# Fitting an antibody Fv to dynein light chain roadblock

This site on dynein light chain roadblock poses a mixed chemical problem: isoleucines and a proline need covering, while an aspartate, an asparagine and exposed backbone next to them need polar partners.

Target: MVGEAAAVLPGSAEVEETLKRIQSQKGVQGIIVVNSEGIPIKSTMDNSTTIQYAGLMHSFIMKARSTVRDIDPQNDLTFLRIRSKKNEIMVAPDKDYFLIVIQNPTE

Starting Fv: VH: QVQLQQWGAGLLKPSETLSLTCAVYGGSLSGYSWSWIRQPPGKGLEWIGEIIPGRSTNYNPSLKSRVTMSVDTSKNQFSLKVSSVTAADTAVYFCARIEPFFNELGVWGKGTTVTVSS VL: QSVLTQPPSASGTPGQRVSISCSGSSSFPSDFIVWWYQQLPGTAPKLLIFSNNKRPSGVPDRFSGSKSGTSASLAISGLRSEDEADYYCAAVDVRLKATVFGTGTKVTVL

Structure prediction before any mutation:
């Protein structure tokens, strides 16, 4: 749901409105936009959390993308969801960017 | 066109509490992170901490036991307190806004000189 | 203690190129992200470089940043008298949840 809505185009008013809408959804702790190099380009979270999640999730999603492509070369990752005891992390790749949403776990 | 205006007592005695206030004009406190940075005379910049209103506060570990940052949303202001000051706390203190784009310190106050007598 | 080490000074004549290094202590990973700030005498710092090598609007292209591993560099080409200032790199120590400023470099135009 949240990961499927993650169209990211940096610097536009439409991107700003989309991120504001996602941030206002119930249970969303924060949003981080990361470029293909793992550098955060926009965040609603503190600087240390932003950089920690950006680096870790960039490494993880690169491996997830390669895994999906190794299983089927005509396939591509569209989103990744990691649910843990304390939160859920949604990552949606879009062209040269990754949208990361940190939210409360459902249920 | 966000502007930051800062003030506070400029001369303190050892053991007193330093208290500084930063007022935000042309923008809102919400949606941004806010920081205090200091610079002792002839020395470099030292980050004191950051606050996201209602969500998080992080402090420089070397100052953490003596520092408190707070927000007054009704006045659109944020503040710094440093307890038990010594001469080592003599510095120019800056307030700043952390931008949500690229997390840079993009808007700075003009600075407040604080002197702690010996 | 996390430290970003810079040379204390650098100098050049007008038109020359000056480079300032910023070396992260072992607590910084090789992919750490660097900001650069300029502080003209008597003023608050101003952002020059973000995301290692990007310039904000309004910063001349004679200012450039680069990064390789735990070391970063700011270069000023075509040095001008108005570039005489203090320069600070900055980065985040994620473990300590703290921003760290470099030790600072005073640039003098001869």
């Amino acid at each position: 749901m949240v990961g499927e809505a993650a169209a990211v185009l940096p610097g536009s008013a439409e991107v700003e409105e989309t991120l504001k809408r996602i941030q206002s959804q119930k249970g969303v702790q924060g949003i981080i936009v990361v470029n293909s190099e793992g550098i955060p380009i926009k965040s609603t979270m503190d600087n240390s959390t932003t950089i920690q999640y950006a680096g870790l999730m960039h490494s993880f999603i690169m491996k997830a993308r390669s895994t999906v492509r190794d299983i089927d070369p005509q396939n591509d990752l569209t989103f990744l969801r990691i649910r843990s005891k304390k939160n859920e992390i949604m990552v949606a790749p879009d062209k040269d960017y990754f949208l990361i949403v940190i939210q409360n776990p459902t249920e | 066109q966000v502007q930051l205006q800062q003030w506070g007592a400029g001369l303190l005695k050892p053991s007193e509490t330093l208290s500084l206030t930063c007022a935000v004009y042309g923008g809102s406190l919400s949606g941004y992170s806010w920081s205090w940075i200091r610079q002792p005379p002839g020395k470099g910049l030292e980050w004191i901490g950051e606050i996201i209103p209602g969500r998080s506060t992080n402090y420089n570990p070397s100052l953490k036991s003596r520092v408190t940052m707070s927000v007054d949303t009704s006045k659109n202001q944020f503040s710094l307190k440093v307890s038990s000051v010594t001469a080592a706390d003599t510095a120019v203190y800056f307030c700043a806004r952390i931008e949500p784009f690229f997390n840079e310190l993009g808007v700075w106050g003009k600075g407040t000189t604080v002197t702690v007598s010996s | 203690q996390s430290v970003l080490t810079q040379p204390p000074s650098a100098s050049g004549t007008p038109g020359q190129r000056v480079s300032i290094s910023c070396s992260g202590s072992s607590s910084f990973p090789s992919d750490f992200i660097v900001w650069w700030y300029q502080q003209l005498p008597g003023t608050a710092p101003k952002l020059l470089i973000f995301s290692n090598n990007k310039r904000p609007s309004g910063v001349p292209d004679r200012f450039s940043g680069s990064k390789s591993g735990t070391s970063a560099s700011l270069a000023i080409s075509g040095l001008r008298s108005e570039d005489e200032a203090d320069y600070y790199c900055a980065a985040v120590d994620v473990r300590l949840k703290a921003t760290v400023f470099g030790t600072g470099t005073k640039v003098t135009v001869l």

Numbering runs sequentially along each chain, and heavy-chain and light-chain always refer to the antibody. Initially, the heavy chain follows the target from the Ile41–Ser43 strand through a loop to Asn47. The light chain covers target Ile39, Pro40 and the helix bearing Asn47, Ser48, Ile51 and Gln52.

Every structure and binding effect here comes from computation, not experiment. Each design is built on the incumbent, the best so far.

## 1. Heavy-chain 58, 101 and 102

With heavy-chain Asn58 to Lys, Phe101 to Val and Phe102 to Asp in place, predicted binding is far weaker than for the starting Fv. In CDR-H3, Phe101 originally rests on target Lys42, and Phe102 pairs its backbone with Ile41. No reliable pose emerges to show which substitution costs most.

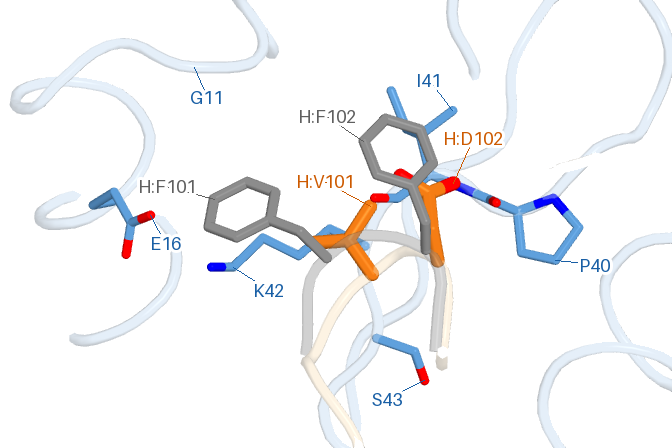
Heavy-chain Phe101 to Val and Phe102 to Asp on the earlier pose, with old side chains gray, new ones orange, and target residues including Ile41 and Lys42 blue. The close-ups each come from a single predicted structure, whose polar contacts are dashed; a bond that most other predictions lack is treated as absent in the text.

## 2. Heavy-chain 30, 53 and 103

Changing heavy-chain Ser30 to Arg, Pro53 to Val and Asn103 to Lys seems to hurt modelled binding badly. Only Asn103 has a steady contact to lose, against target Asn47. A long, charged lysine may fit poorly there, but the new complex is too uncertain to tell.

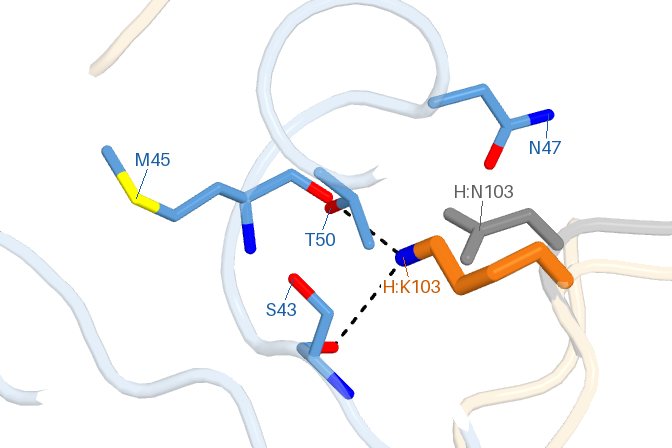
Heavy-chain Asn103 to Lys, with target Ser43, Met45, Asn47 and Thr50.

## 3. CDR-H2 and CDR-L2

For heavy-chain Ile52 to Thr and Ser56 to Thr with light-chain Ser51 to Arg, the predicted outcome is a large loss of affinity. Heavy-chain Ile52 lies against target Met45 and Asp46, and light-chain Ser51 against Ile39. Threonine offers less nonpolar surface and arginine adds bulk and charge, though no dependable pose confirms either explanation.

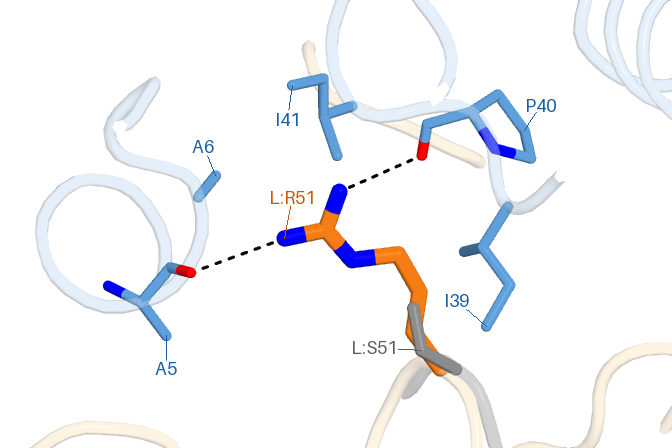
Light-chain Ser51 to Arg, with target Ile39, Pro40 and Ile41.

## 4. CDR-H3 and CDR-L3

As a result of heavy-chain Phe101 to Trp and light-chain Val92 to Leu and Val94 to Thr, much predicted affinity is lost. Both valines cover target Ile51, so altering their shape or polarity could spoil that fit, while tryptophan may crowd target Lys42. The Fv cannot be placed reliably.

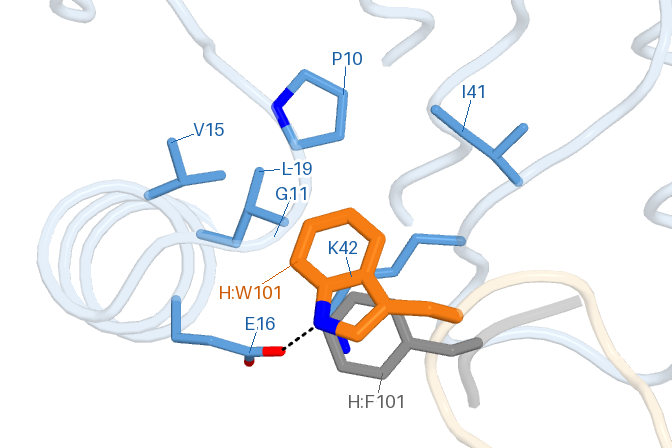
Heavy-chain Phe101 to Trp, with target Val15, Leu19, Ile41 and Lys42.

## 5. Heavy-chain 101 and light-chain 99

For this binder, heavy-chain Phe101 to Val with light-chain Thr99 to Trp is predicted to help binding, and both carry forward. The pose shifts: the smaller Val101 leaves target Lys42 for Pro40 and Ile51, and its backbone hydrogen-bonds to Asn47. Heavy-chain Glu50 escapes the like charge of target Asp46, although heavy-chain Pro100 loses its backbone bond to Ser43. Trp99, like the threonine, only grazes target Asn47; neither substitution is tested alone.

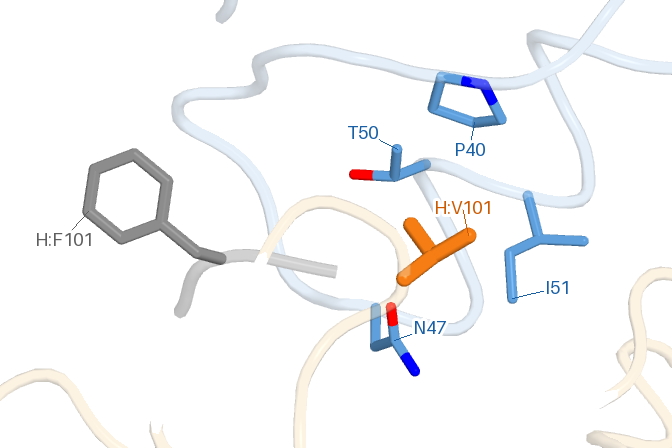
Heavy-chain Phe101 to Val, the old binder overlaid on the new pose, with target Pro40, Asn47 and Ile51.

## 6. CDR-H3 and CDR-L1

With heavy-chain Pro100 to Ala and Phe102 to Asp and light-chain Ser30 to Gly in place, computed binding is stronger than for the incumbent. All three are kept.

The pose shifts again. Where proline only brushes target Asn47, Ala100 makes a backbone hydrogen bond to it and nestles against both Asn47 and Ile51, plausibly helped by the backbone NH that proline lacks. Asp102 trades phenylalanine's packing along the target strand for contact with Ile39 and Ile41 and a backbone bond to Pro40. Gly30 has no steady contact. Heavy-chain Ser33 and Glu50 gain hydrogen bonds to target Asn47, while heavy-chain Val101 loses its own and Glu50 again approaches target Asp46.

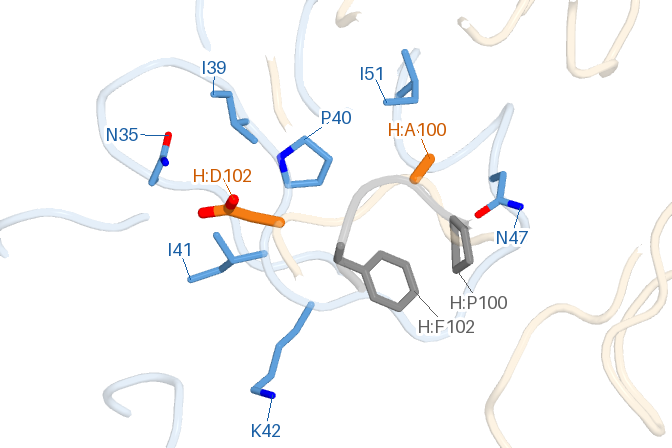
Heavy-chain Pro100 to Ala and Phe102 to Asp, with target Pro40, Ile41, Asn47 and Ile51.

## 7. CDR-H1 and CDR-L3

Heavy-chain Ser33 to His, together with light-chain Val94 to His, Lys97 to Gln and Trp99 to Asn, seems to hurt predicted binding severely. All four original residues touch the target helix. No convincing pose remains, but histidine may be too large to reproduce serine's hydrogen bond to target Asn47.

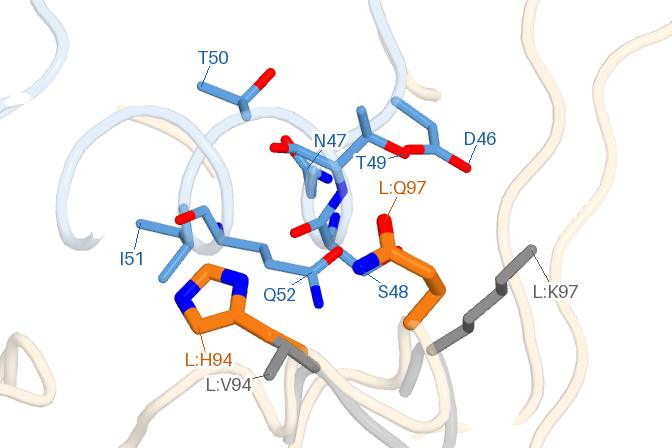
Light-chain Val94 to His and Lys97 to Gln on the earlier pose, with target Ser48, Ile51 and Gln52.

## 8. Heavy-chain 99 and light-chain 94

For heavy-chain Glu99 to Lys with light-chain Val94 to Phe, the prediction is a steep loss of affinity. The first reverses a charge near target Asn47; the second puts a ring where valine fits against target Ile51 and Gln52. Either could disturb the helix contacts, and the new geometry is unresolved.

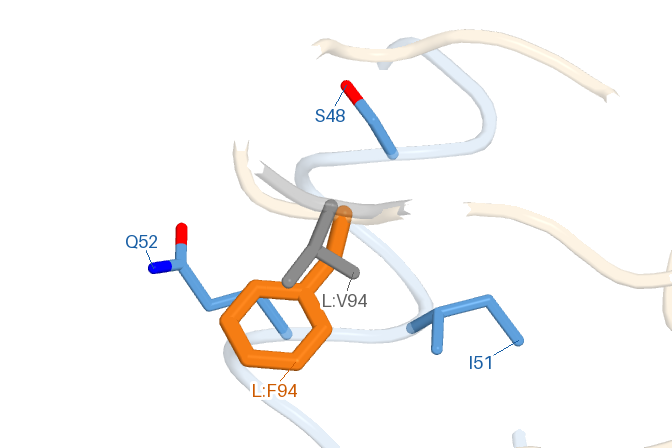
Light-chain Val94 to Phe on the earlier pose, with target Ser48, Ile51 and Gln52.

## 9. CDR-H2, CDR-H3 and CDR-L2

As a result of heavy-chain Glu50 to Ile and Val101 to Pro and light-chain Asn52 to Ile, computed affinity falls sharply, leaving no trustworthy pose. Ile50 cannot supply glutamate's hydrogen bond to target Asn47, and Pro101 may distort the loop lying along target Pro40–Lys42. Removing the like charge near target Asp46 evidently does not compensate.

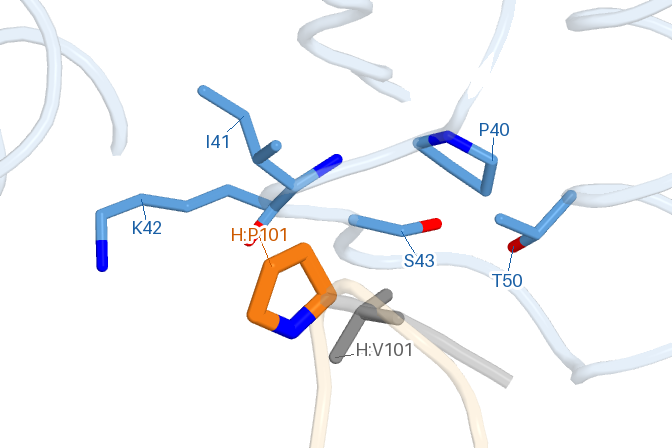
Heavy-chain Val101 to Pro on the earlier pose, with target Pro40, Ile41 and Lys42.

## 10. Heavy-chain 98 and 105

For this binder, heavy-chain Ile98 to Leu with Leu105 to Tyr greatly hinders modelled binding. Ile98 reaches target Asn47 through its backbone, which leucine also offers, and Leu105 has no steady target contact. The contacts do not explain the result, and the new pose is uncertain.

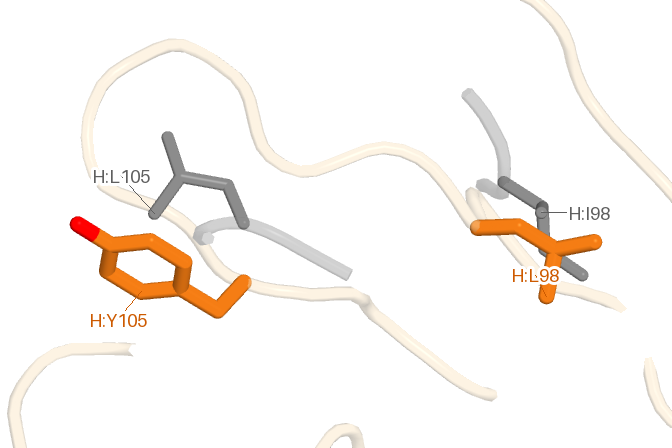
Heavy-chain Ile98 to Leu and Leu105 to Tyr on the earlier pose, with no target residue near enough to draw.

## 11. Heavy-chain 58 and 98, light-chain 31 and 92

With heavy-chain Asn58 to Lys and Ile98 to Leu and light-chain Asp31 to Gly and Val92 to Ile in place, predicted binding is stronger, and this becomes the incumbent.

Lys58 turns a hydrogen bond with target Asp46 into a salt bridge, and heavy-chain Glu50 no longer sits close to that carboxylate. Better charge pairing is a likely contributor, though it is not isolated. Ile92 covers the same target residues as valine (Asn47, Ser48 and Ile51) with an extra carbon, and Gly31 makes no steady contact. Leu98 keeps the backbone bond to target Asn47, which casts suspicion on Tyr105 in design 10.

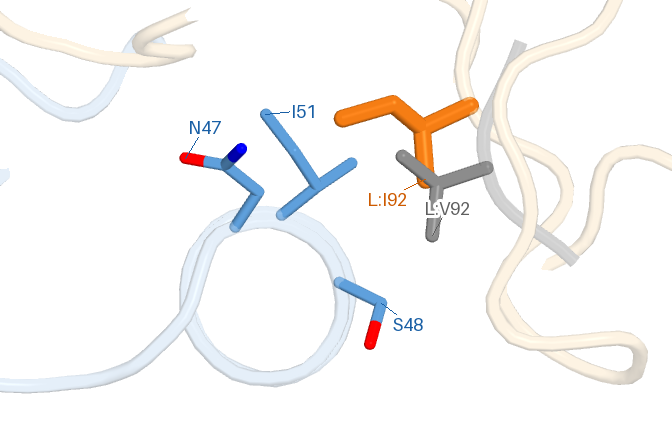
Light-chain Val92 to Ile, with target Asn47, Ser48 and Ile51.

## 12. Heavy-chain 98 and CDR-L2

Heavy-chain Leu98 to His, with light-chain Asn52 to Ile and Lys54 to Asn, seems to hurt computed binding greatly. The two light-chain positions hardly engage the target. Histidine might displace the backbone that bonds to target Asn47, but there is no credible pose to check.

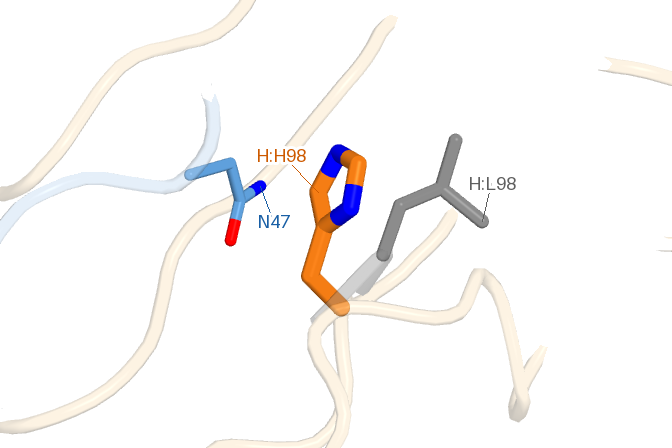
Heavy-chain Leu98 to His on the earlier pose, with target Asn47.

## 13. CDR-H2 and light-chain 99

For heavy-chain Pro53 to Val and Lys58 to Asn with light-chain Trp99 to Arg, the predicted outcome is a loss of affinity. Asn58 gives up the salt bridge to target Asp46. Val53 still lacks steady contact and Arg99 only skims target Asn47. This supports a role for the bridge, although packing also changes elsewhere.

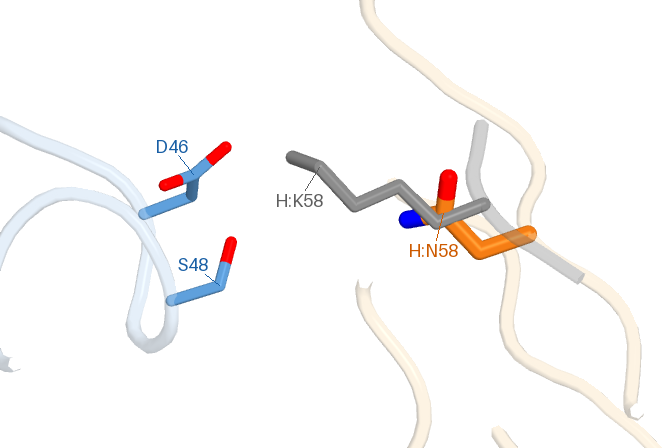
Heavy-chain Lys58 to Asn, with target Asp46 and Ser48.

## 14. CDR-H1, CDR-H3 and CDR-L2

As a result of heavy-chain Ser33 to Gly and Ala100 to Ser and light-chain Lys54 to Phe, a great deal of modelled affinity is lost. Phe54 finds target Ile39, but in the shifted pose heavy-chain 33, 50 and 100 lose their hydrogen bonds to Asn47, and the salt bridge breaks. New backbone bonds from heavy-chain Glu99 and Val101 to target Asn47 apparently cannot replace them.

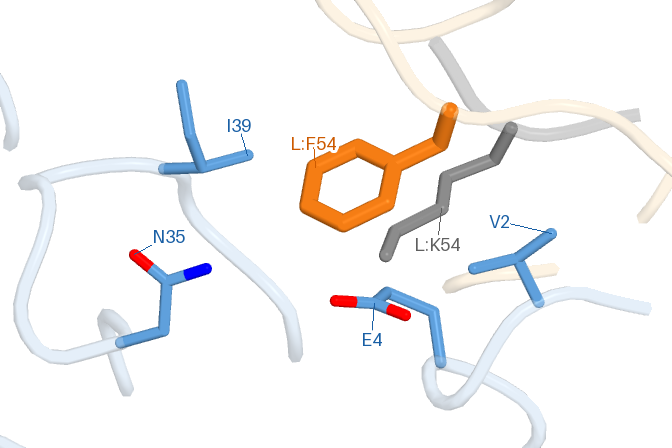
Light-chain Lys54 to Phe, with target Val2, Glu4, Asn35 and Ile39.

## 15. CDR-H3 and CDR-L2

For this binder, heavy-chain Glu99 to Tyr and Ala100 to Asn with light-chain Ser51 to Leu and Lys54 to His strongly hinder predicted binding. Leu51 settles against target Ile39, and Tyr99 bonds to Asn47 through its backbone. However, Asn100 disengages, and heavy-chain Ser33, Glu50 and Leu98 all lose their bonds to target Asn47. Again, that network appears to matter more than added packing.

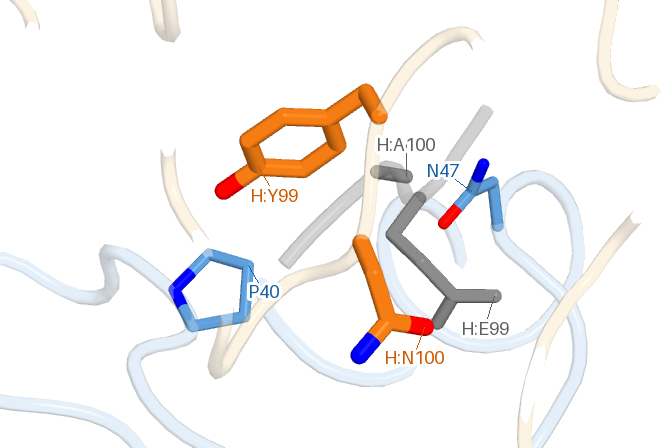
Heavy-chain Glu99 to Tyr and Ala100 to Asn, the old binder overlaid on the new pose, with target Pro40 and Asn47.

## 16. CDR-H3, CDR-L1 and CDR-L3

With heavy-chain Val101 to Phe and Leu105 to Tyr and light-chain Pro29 to Gly and Ile92 to Val in place, expected binding is far weaker than for the incumbent. Phe101 reaches target Thr50 and Ile51, while Asn47 loses contact with light-chain 92 and its bonds to heavy-chain Ser33, Leu98 and Ala100. Either new ring might push CDR-H3 out of position.

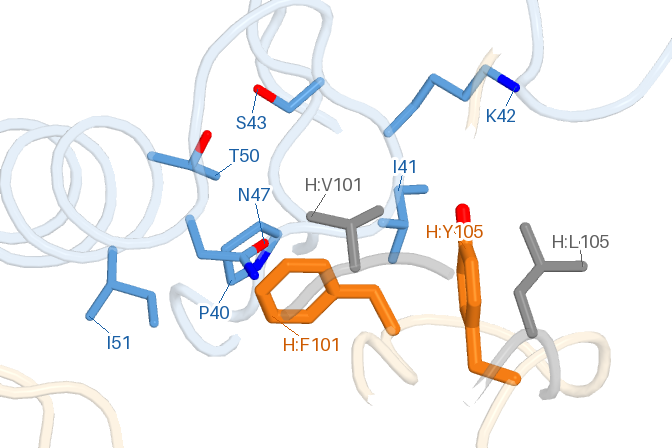
Heavy-chain Val101 to Phe and Leu105 to Tyr, with target Pro40, Ile41, Asn47 and Ile51.

## 17. Heavy-chain 55 and 100, light-chain 54 and 94

Changing heavy-chain Arg55 to Gln and Ala100 to Asn and light-chain Lys54 to Arg and Val94 to Ser seems to hurt predicted binding badly. This puts at risk Arg55's hydrogen bond to the target Thr44 backbone, Ala100's fit against Asn47 and Val94's cover of Ile51. Without a settled pose, the cause stays open.

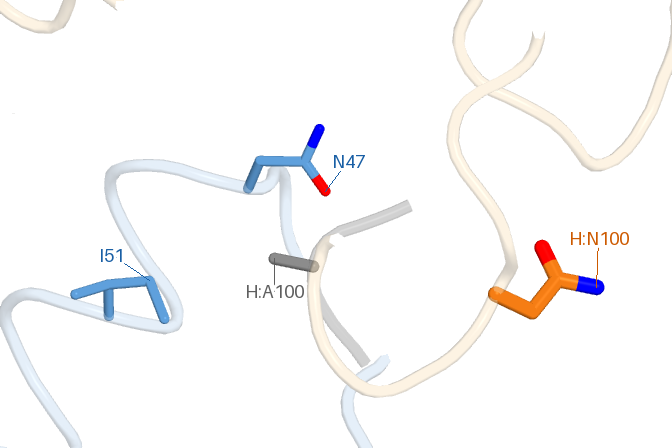
Heavy-chain Ala100 to Asn on the earlier pose, with target Asn47 and Ile51.

## What this target wants

Design 11 is the best overall, with far better predicted binding than the start and a moderately confident interface. It carries heavy-chain Lys58, Leu98, Ala100, Val101 and Asp102, and light-chain Gly30, Gly31, Ile92 and Trp99.

Final Fv: VH: QVQLQQWGAGLLKPSETLSLTCAVYGGSLSGYSWSWIRQPPGKGLEWIGEIIPGRSTKYNPSLKSRVTMSVDTSKNQFSLKVSSVTAADTAVYFCARLEAVDNELGVWGKGTTVTVSS VL: QSVLTQPPSASGTPGQRVSISCSGSSSFPGGFIVWWYQQLPGTAPKLLIFSNNKRPSGVPDRFSGSKSGTSASLAISGLRSEDEADYYCAAIDVRLKAWVFGTGTKVTVL

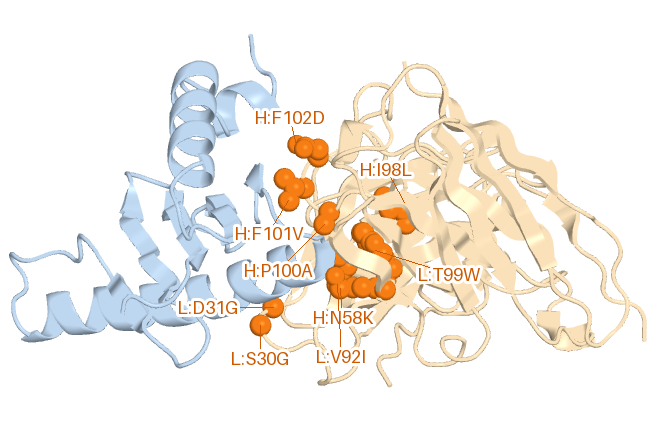
The final complex, target pale blue and binder pale orange, with side chains that differ from the start as orange spheres.

The predictions favor surrounding target Asn47 with hydrogen bonds, from a small serine at heavy-chain 33, glutamate at 50, and the backbones of an aliphatic residue at 98 and alanine at 100. Beside these, they favor basic side chains: heavy-chain Lys58 for target Asp46 and Arg55 for the Thr44 backbone.

For packing, they favor compact branched residues, with heavy-chain Val101 along target Pro40–Lys42, light-chain Ile33 on Ile39, and light-chain Ile92 and Val94 over Ile51. Light-chain Lys97 adds contact with target Ser48.

They disfavor designs with aromatics at heavy-chain 101 or 105, polar side chains at heavy-chain 100, or replacements for light-chain Val94, although each of these substitutions comes with others. Above all, extra hydrophobic contact is not predicted to pay when it comes at the expense of the hydrogen bonds around target Asn47.